Student: How does a small protein grip a site that mixes greasy helix surfaces, scattered charges and a strand whose backbone offers hydrogen bonds?

The target is a minor capsid protein, or one domain of it: MIVEFLVCKVAQHLDSKRLEDIVKQKIESVQPYLDSMVLQDSNYFCPLKDSHLQKSSITNTKIGSGLLIWQTPYARAQYYGEKFDHSKQRNPNACAKWFEAAKARWHSKWVRFVNEMLKNS

The starting design is an 80-residue minibinder: DEVEKEIKEDVKAAEKVLKKNGGDSKLAKAVLKQVKKAAKKRIKALKEIKKKDKKGRIVINNPFGRAALYAELYEQLKSQ

Computed backbone of the complex, before any changes:
């Protein structure tokens, strides 16, 4: 009985692979929702003058990858060009560095969302 | 280049936090291992994107609180 109790301790050490799988599943379950939320929040500040810019993030971003992608001929100029006209007529919130702006406003929301997702998954 | 460097720095930050909170525990090692695998997968995806020779591309590593995210994952799994 006591010896078999020690054998059960060996079984606990074999749980390392199950731990890795659980952690993997937790990361994979959260990442798509986080990518979607951050993408949506970033697009709140993304110029809408040419709706192609925001739409390019939908078509080029693979949700779950952790990489958010905008792809147009002028995406880089719009993102880094702080003195550019970001066409606030169509989106009054538009600005340069729209991911940074979203992060400044909603970083705490993103952290809270992830914590709740990890707790409930 | 800059995005890949950021991804690698996120792994280092996660390693520091996990070491501080979990030391050498099985759970901390498991979390760190999966963090490294996720980073490798992301870097591989980034390299595939670069091969396609796209102009005007902005690539953002979704990096908010990644070290904090993995520390929180560790703490929640530890308490289960």

Tutor: It has to match each kind of chemistry at once. Here, its second and third helices lie against the target's helices, while its strand pairs with target L68 and W70. All structures and outcomes are computed, with each swap judged from a predicted interface rather than measured. We compare each mutant with the best design so far, the baseline, and swaps always refer to binder residues.

Student: What do Q34→E and E48→K, both in the second helix, do?

Tutor: The pair is predicted to be helpful and becomes the baseline. Binder E34 keeps the glutamine's packing on target V23 and K24 and adds E20, despite their like charges. Position 48 has no steady contact before or after. Positive K24 may favor the acid, but neither swap is tested alone.

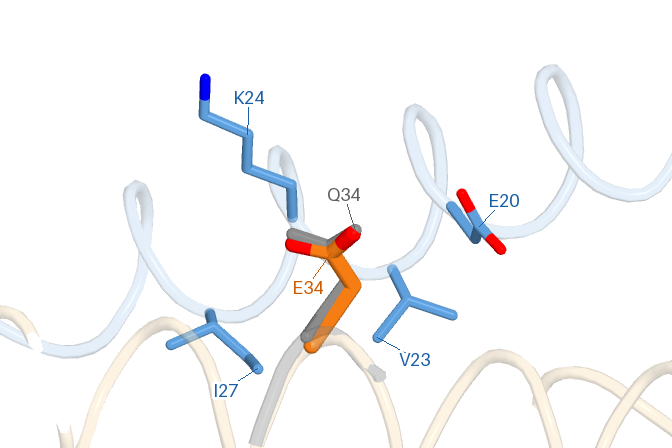
Q34→E beside target E20, V23 and K24, with the old side chain gray, the new one orange and target residues blue. Here and below, any dashes link polar atoms that lie close in one sampled model; the discussion ignores those that don't recur across predictions.

Student: What about E34→D, G56→P before the strand, N61→F within it and L69→M in the third helix?

Tutor: The predicted effect is strongly negative, and the mutant has no reliable placement on the target. Binder G56 had a backbone hydrogen bond with target T72, and binder L69 lay against target V111 and V114. Proline restricts the backbone and lacks an amide hydrogen, so it is one suspect among the four.

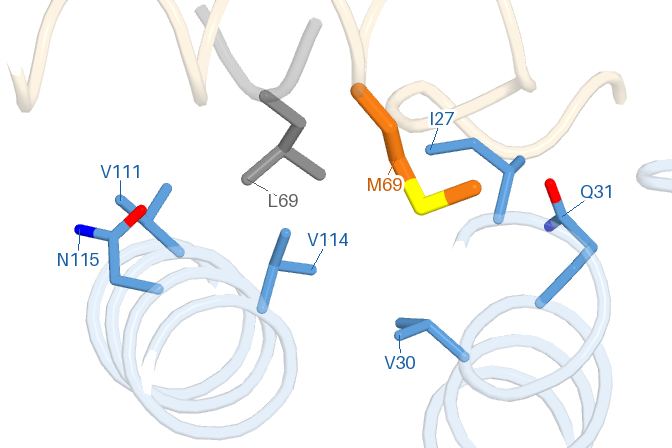
L69→M among target I27, V30, V111 and V114.

Student: And A45→E in the second helix, with R57→P and P63→D in the loops flanking the strand?

Tutor: This mutant outperforms in silico, so all three carry forward. Where alanine only grazed target L67, E45 packs against it and forms a salt bridge with target K62. Binder P57 gives up arginine's hydrogen bond to target Q71 but rests against that residue, and position 63 remains peripheral. The new charge pair is a plausible contributor.

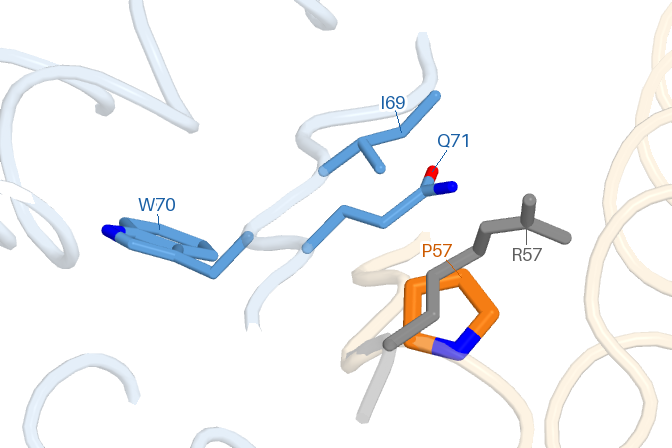
R57→P near target I69, W70 and Q71.

Student: Suppose we combine E45→D, D53→A, I58→F and D63→S.

Tutor: That is predicted to be harmful. The shorter D45 loses the bridge to target K62 and most of its contact with L67, suggesting that reach matters as well as charge. On the strand, F58 keeps isoleucine's partners, including target W70, Y79 and Y80. Binder loop positions 53 and 63 contribute little contact either way.

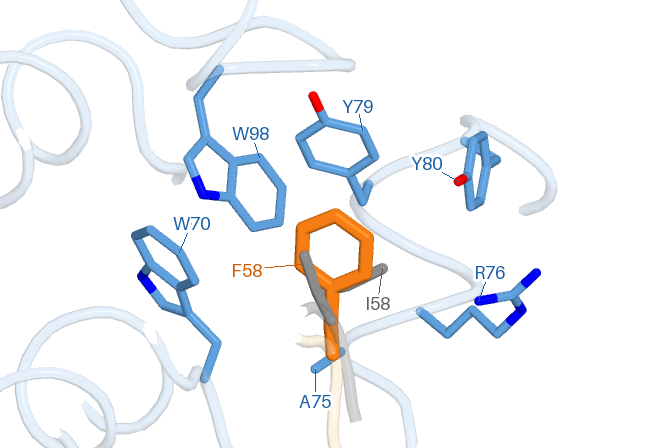
I58→F beside target W70, A75, R76, Y79 and Y80.

Student: How do the loop swaps P57→D and D63→V fare?

Tutor: They underperform badly in silico. Binder D57 loses proline's packing on target Q71 and the backbone hydrogen bond to target R76, while V63 finds no steady partner. Proline may have been holding the entrance to the strand in shape, though either swap could be responsible.

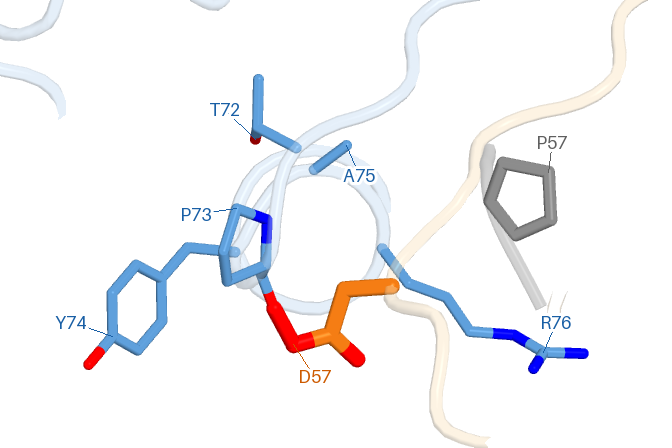
P57→D near target T72, P73 and R76, with the old binder overlaid on the new pose.

Student: What does E72→I do alone, in the third helix?

Tutor: Its predicted effect is negative. Isoleucine keeps the contact with target N115 and adds L118, a sensible hydrophobic match. Elsewhere, binder P57 loses its backbone bond to target R76, but the contacts give no clear explanation.

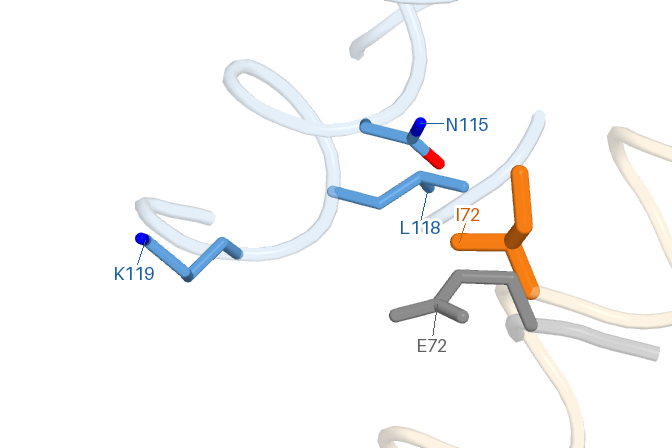
E72→I beside target N115, L118 and K119.

Student: Take V31→I and R42→Q in the second helix, with E72→F and Q76→D in the third.

Tutor: Together they are predicted to be very harmful. Binder I31 still meets target V23, and F72 trades target N115 for L118. Q42 moves its hydrogen bond from the backbone of target S65 to that of G66 and loses L67. D76 loses glutamine's hold on target L118 and K119. Shortening positions 42 and 76 may leave both short of their partners.

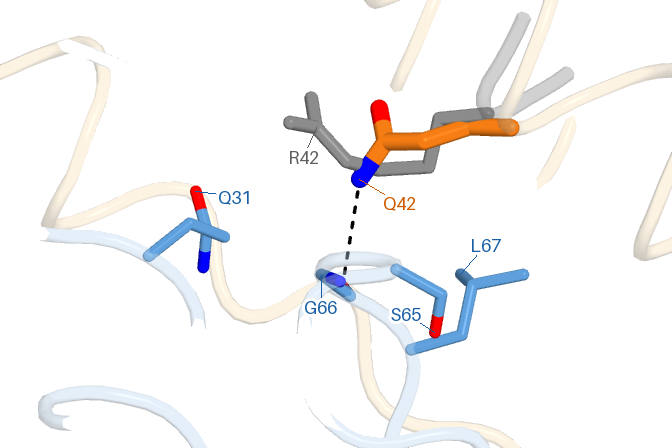
R42→Q near target Q31, S65, G66 and L67.

Student: And Q76→F by itself?

Tutor: It is predicted to be harmless, with no real gain, so the baseline stays. The ring keeps the packing on target L118 and K119 but cannot hydrogen-bond to the K119 backbone. That bond seems dispensable here if the packing survives.

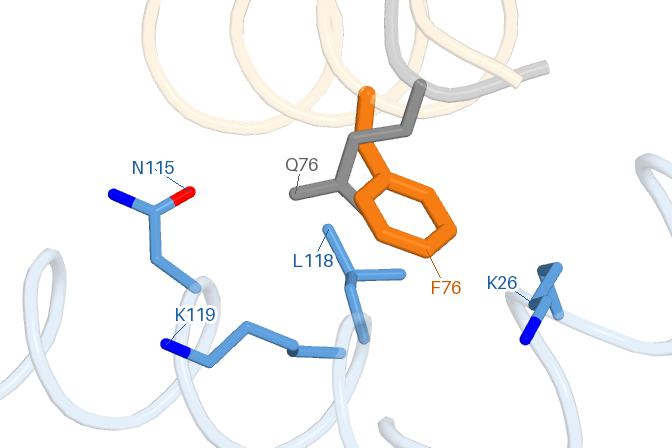
Q76→F beside target K26, N115, L118 and K119.

Student: What happens with D63→I, in the loop after the strand?

Tutor: It underperforms in silico. Aspartate brushed target Q31, L34 and G66, whereas isoleucine brushes only L34. These faint contacts explain little, but a hydrophobic group with nowhere to bury itself may suit this loop poorly.

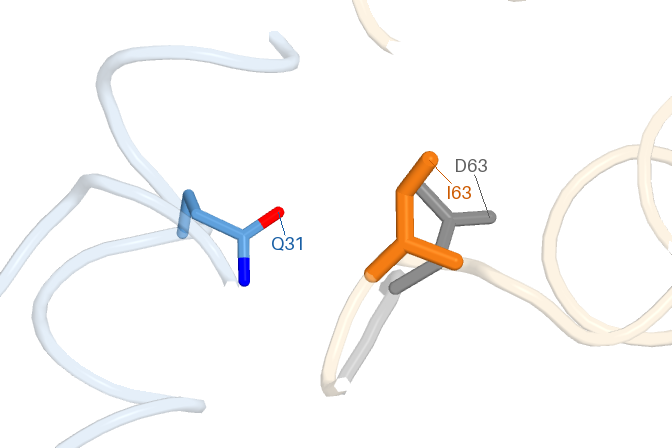
D63→I near target Q31.

Student: How about E45→Q, I58→T, N62→F and, near the binder's end, K78→Y?

Tutor: The predicted effect is severely negative, and no dependable pose emerges. Binder N62 had hydrogen bonds with target Q31, D35 and G66, and phenylalanine has no polar side chain to offer there. The mutant also removes the charge facing target K62 and puts a hydroxyl among the aromatics around binder position 58. Binder K78 had no steady partner. The blame cannot be divided.

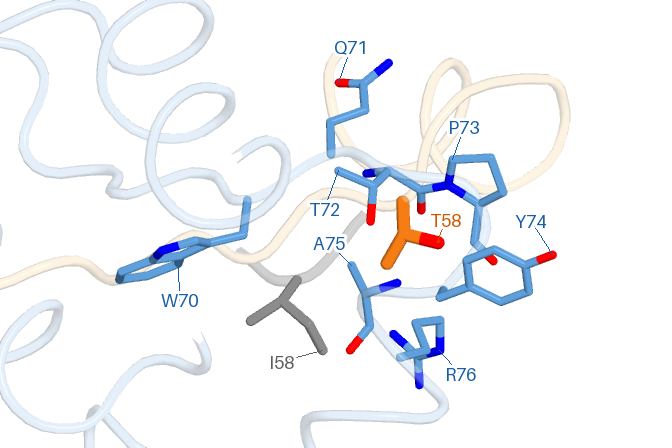
I58→T near target W70, A75 and R76, with the mutant overlaid on the earlier design's pose.

Student: What about V17→I in the first helix, I58→V on the strand, and R66→P and E72→I in the third helix?

Tutor: This set is predicted to be helpful and becomes the baseline. Binder R66 sat near target K103, positive against positive. Proline removes that charge and packs on target Q31. V58 keeps the backbone pairing with target W70 while letting go of Y80, I72 meets target V114 and L118, and position 17 stays off the interface. Since E72→I underperforms alone, either its effect depends on context or the other swaps outweigh it.

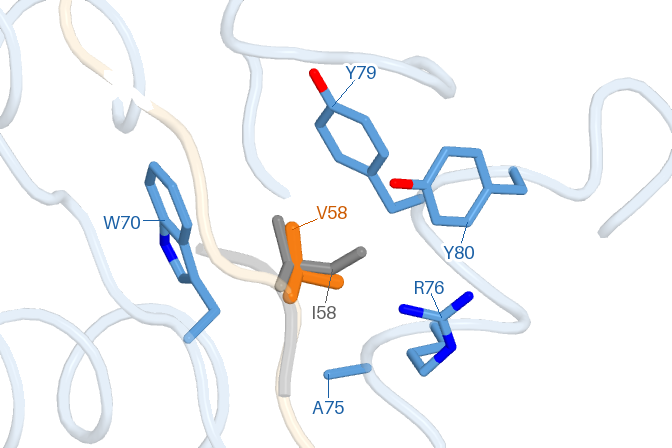
I58→V beside target W70, A75, R76, Y79 and Y80.

Student: Now G65→A in the loop, with L69→F and L77→F in the third helix?

Tutor: That combination underperforms in silico. Binder L69 nestled among target I27, Q31, L34 and V114, but phenylalanine packs only on L118. F77 loses leucine's contact with target C8, and A65 loses glycine's glancing contacts. The rigid rings may fit less well than leucine.

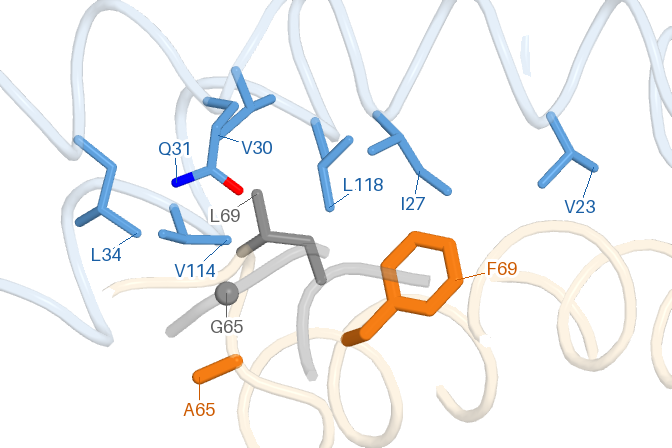
L69→F and G65→A near target I27, Q31, L34, V114 and L118.

Student: And G65→N alone?

Tutor: The predicted effect is positive, and it carries forward. Glycine skimmed target Q31 and G66, yet asparagine has no steady target contact. Elsewhere, binder R42 gains a hydrogen bond to target Q31 and packing on L67, while some other contacts fade. The benefit is probably indirect, perhaps through the loop's shape.

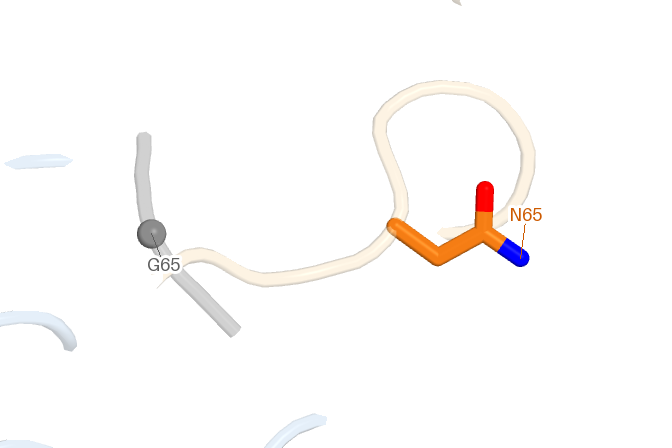
G65→N, with the old binder overlaid on the new pose and no target residue near enough to draw.

Student: What of the loop swap S25→A, with V58→I and I60→F on the strand?

Tutor: They are predicted to be harmless but no better, so they are left behind. Binder I58 regains target Y80, and F60 trades packing on target L68 for W70 and Y79 while keeping F99. Both retain their backbone pairing, and position 25 makes no steady contact. This aromatic patch seems to accept different hydrophobic shapes.

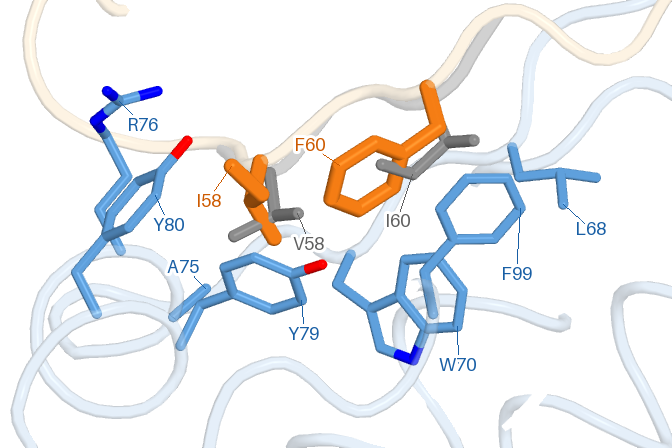
V58→I and I60→F among target L68, W70, Y79, Y80 and F99.

Student: Consider K26→T in the second helix, with I72→W and L77→Q in the third.

Tutor: The mutant underperforms by a wide margin in silico. Binder T26 settles against target L19, and W72 keeps target L118 and K119 while trading N115 for K26. Q77 retains just a trace of leucine's light contacts. Binder L73 and Q76 both lose their hold on target K26, so the bulky tryptophan may be displacing its neighbors.

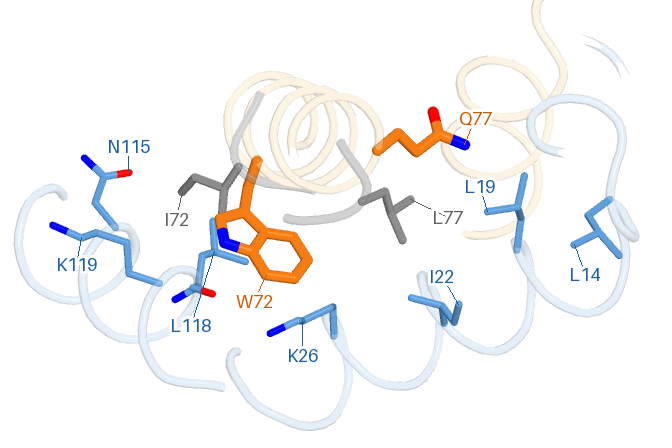
I72→W and L77→Q near target L19, I22, K26, L118 and K119.

Student: What does A68→I do in the third helix?

Tutor: Its predicted effect is neutral, and the baseline stands. Alanine hardly reached target N115, and isoleucine has no steady partner. Elsewhere, binder D63 gains a salt bridge with target K103 while binder R42 loses its bond to target Q31, changes that may offset each other.

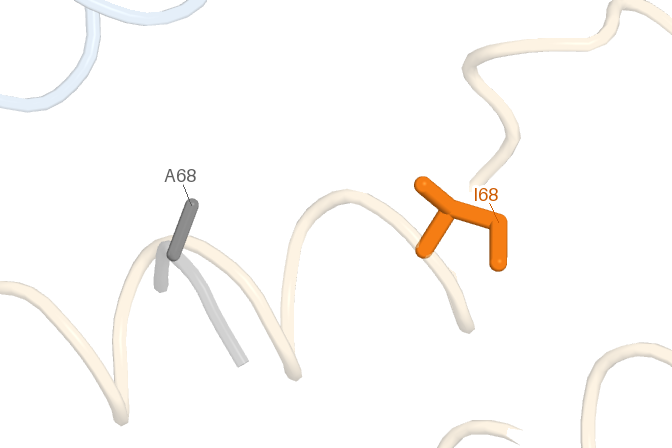
A68→I, with the old binder overlaid on the new pose and no target residue within drawing range.

Student: And E45→D and I49→L in the second helix, plus I60→T?

Tutor: These are predicted to be highly harmful, and the binder shifts on the target. Binder T60 loses both the backbone pairing with target L68 and the packing on L68 and F99, bonding to the G66 backbone instead. Target W70 now pairs with binder P57 in place of V58. D45 again loses target K62, while L49 keeps target I69. A small polar residue at 60 may let the strand slip, though it is not tested alone.

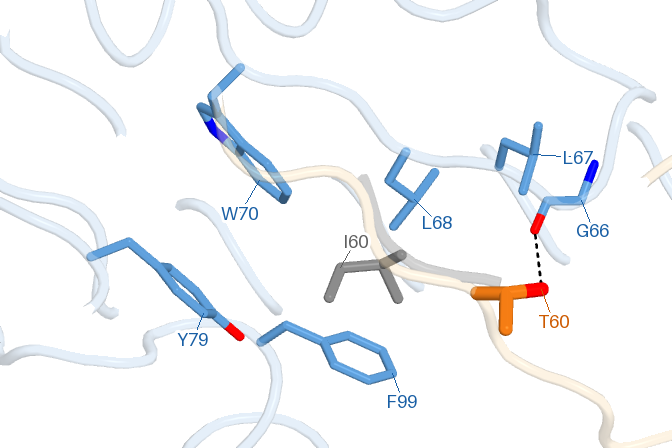
I60→T near target G66, L68, W70, Y79 and F99.

Student: What about G23→N in a loop, L46→W in the second helix, V59→M and L69→F?

Tutor: The predicted effect is large and negative. Binder N23 stays off the target, W46 only grazes target L67 as leucine did, and M59 keeps target L67 and I69. F69 adds target V23 and K26 to I27 and L118, while binder F64 loses L118. The contacts do not account for so large a drop, though the bigger side chains might strain the binder's own packing.

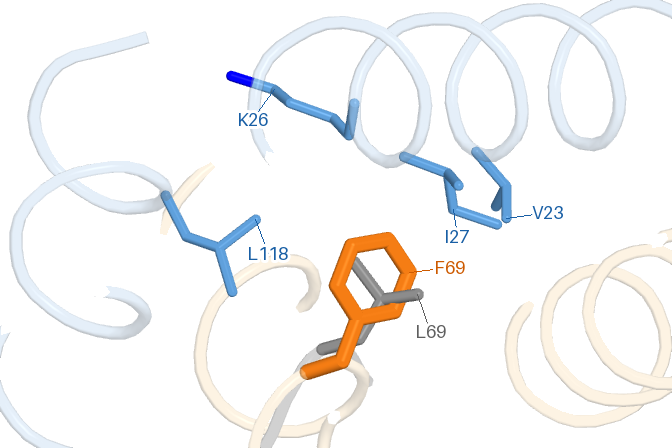
L69→F among target V23, K26, I27 and L118.

Student: Which design comes out best overall?

Tutor: The baseline reached with G65→N, which far outperforms the start in silico and has a confidently predicted interface. It also carries V17→I, Q34→E, A45→E, E48→K, R57→P, I58→V, P63→D, R66→P and E72→I.

Its sequence is: DEVEKEIKEDVKAAEKILKKNGGDSKLAKAVLKEVKKAAKKRIKELKKIKKKDKKGPVVINNDFNPAALYAILYEQLKSQ

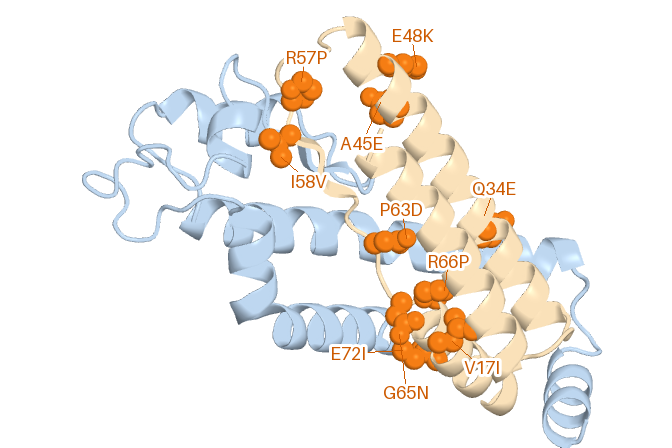
The final complex, with the target pale blue, the binder pale orange and side chains that differ from the start as orange spheres.

Student: So what does this target want from a binder?

Tutor: The predictions favor a strand paired with target L68 and W70, with hydrophobic side chains at binder 58 and 60 for the aromatic patch, and at 49 and 59 for target I69 and L67. Binder N62 supplies hydrogen bonds around target Q31 and D35. Long charged side chains suit the second helix, with R42 reaching target Q31 and S65, E45 reaching target K62 and K33 reaching target E20. Binder V31, F64, L69 and L73 cover the greasy surface around target V23, I27 and L118, while position 76 accepts glutamine or phenylalanine.

In the binder's loops, the predictions favor asparagine at 65, aspartate over isoleucine at 63 and, less certainly, proline at 57. They lean against shortening 42, 45 or 76, making 58 or 60 polar, and putting rings at 62, 69 or 72. Those warnings come from combined swaps, so each is an inference.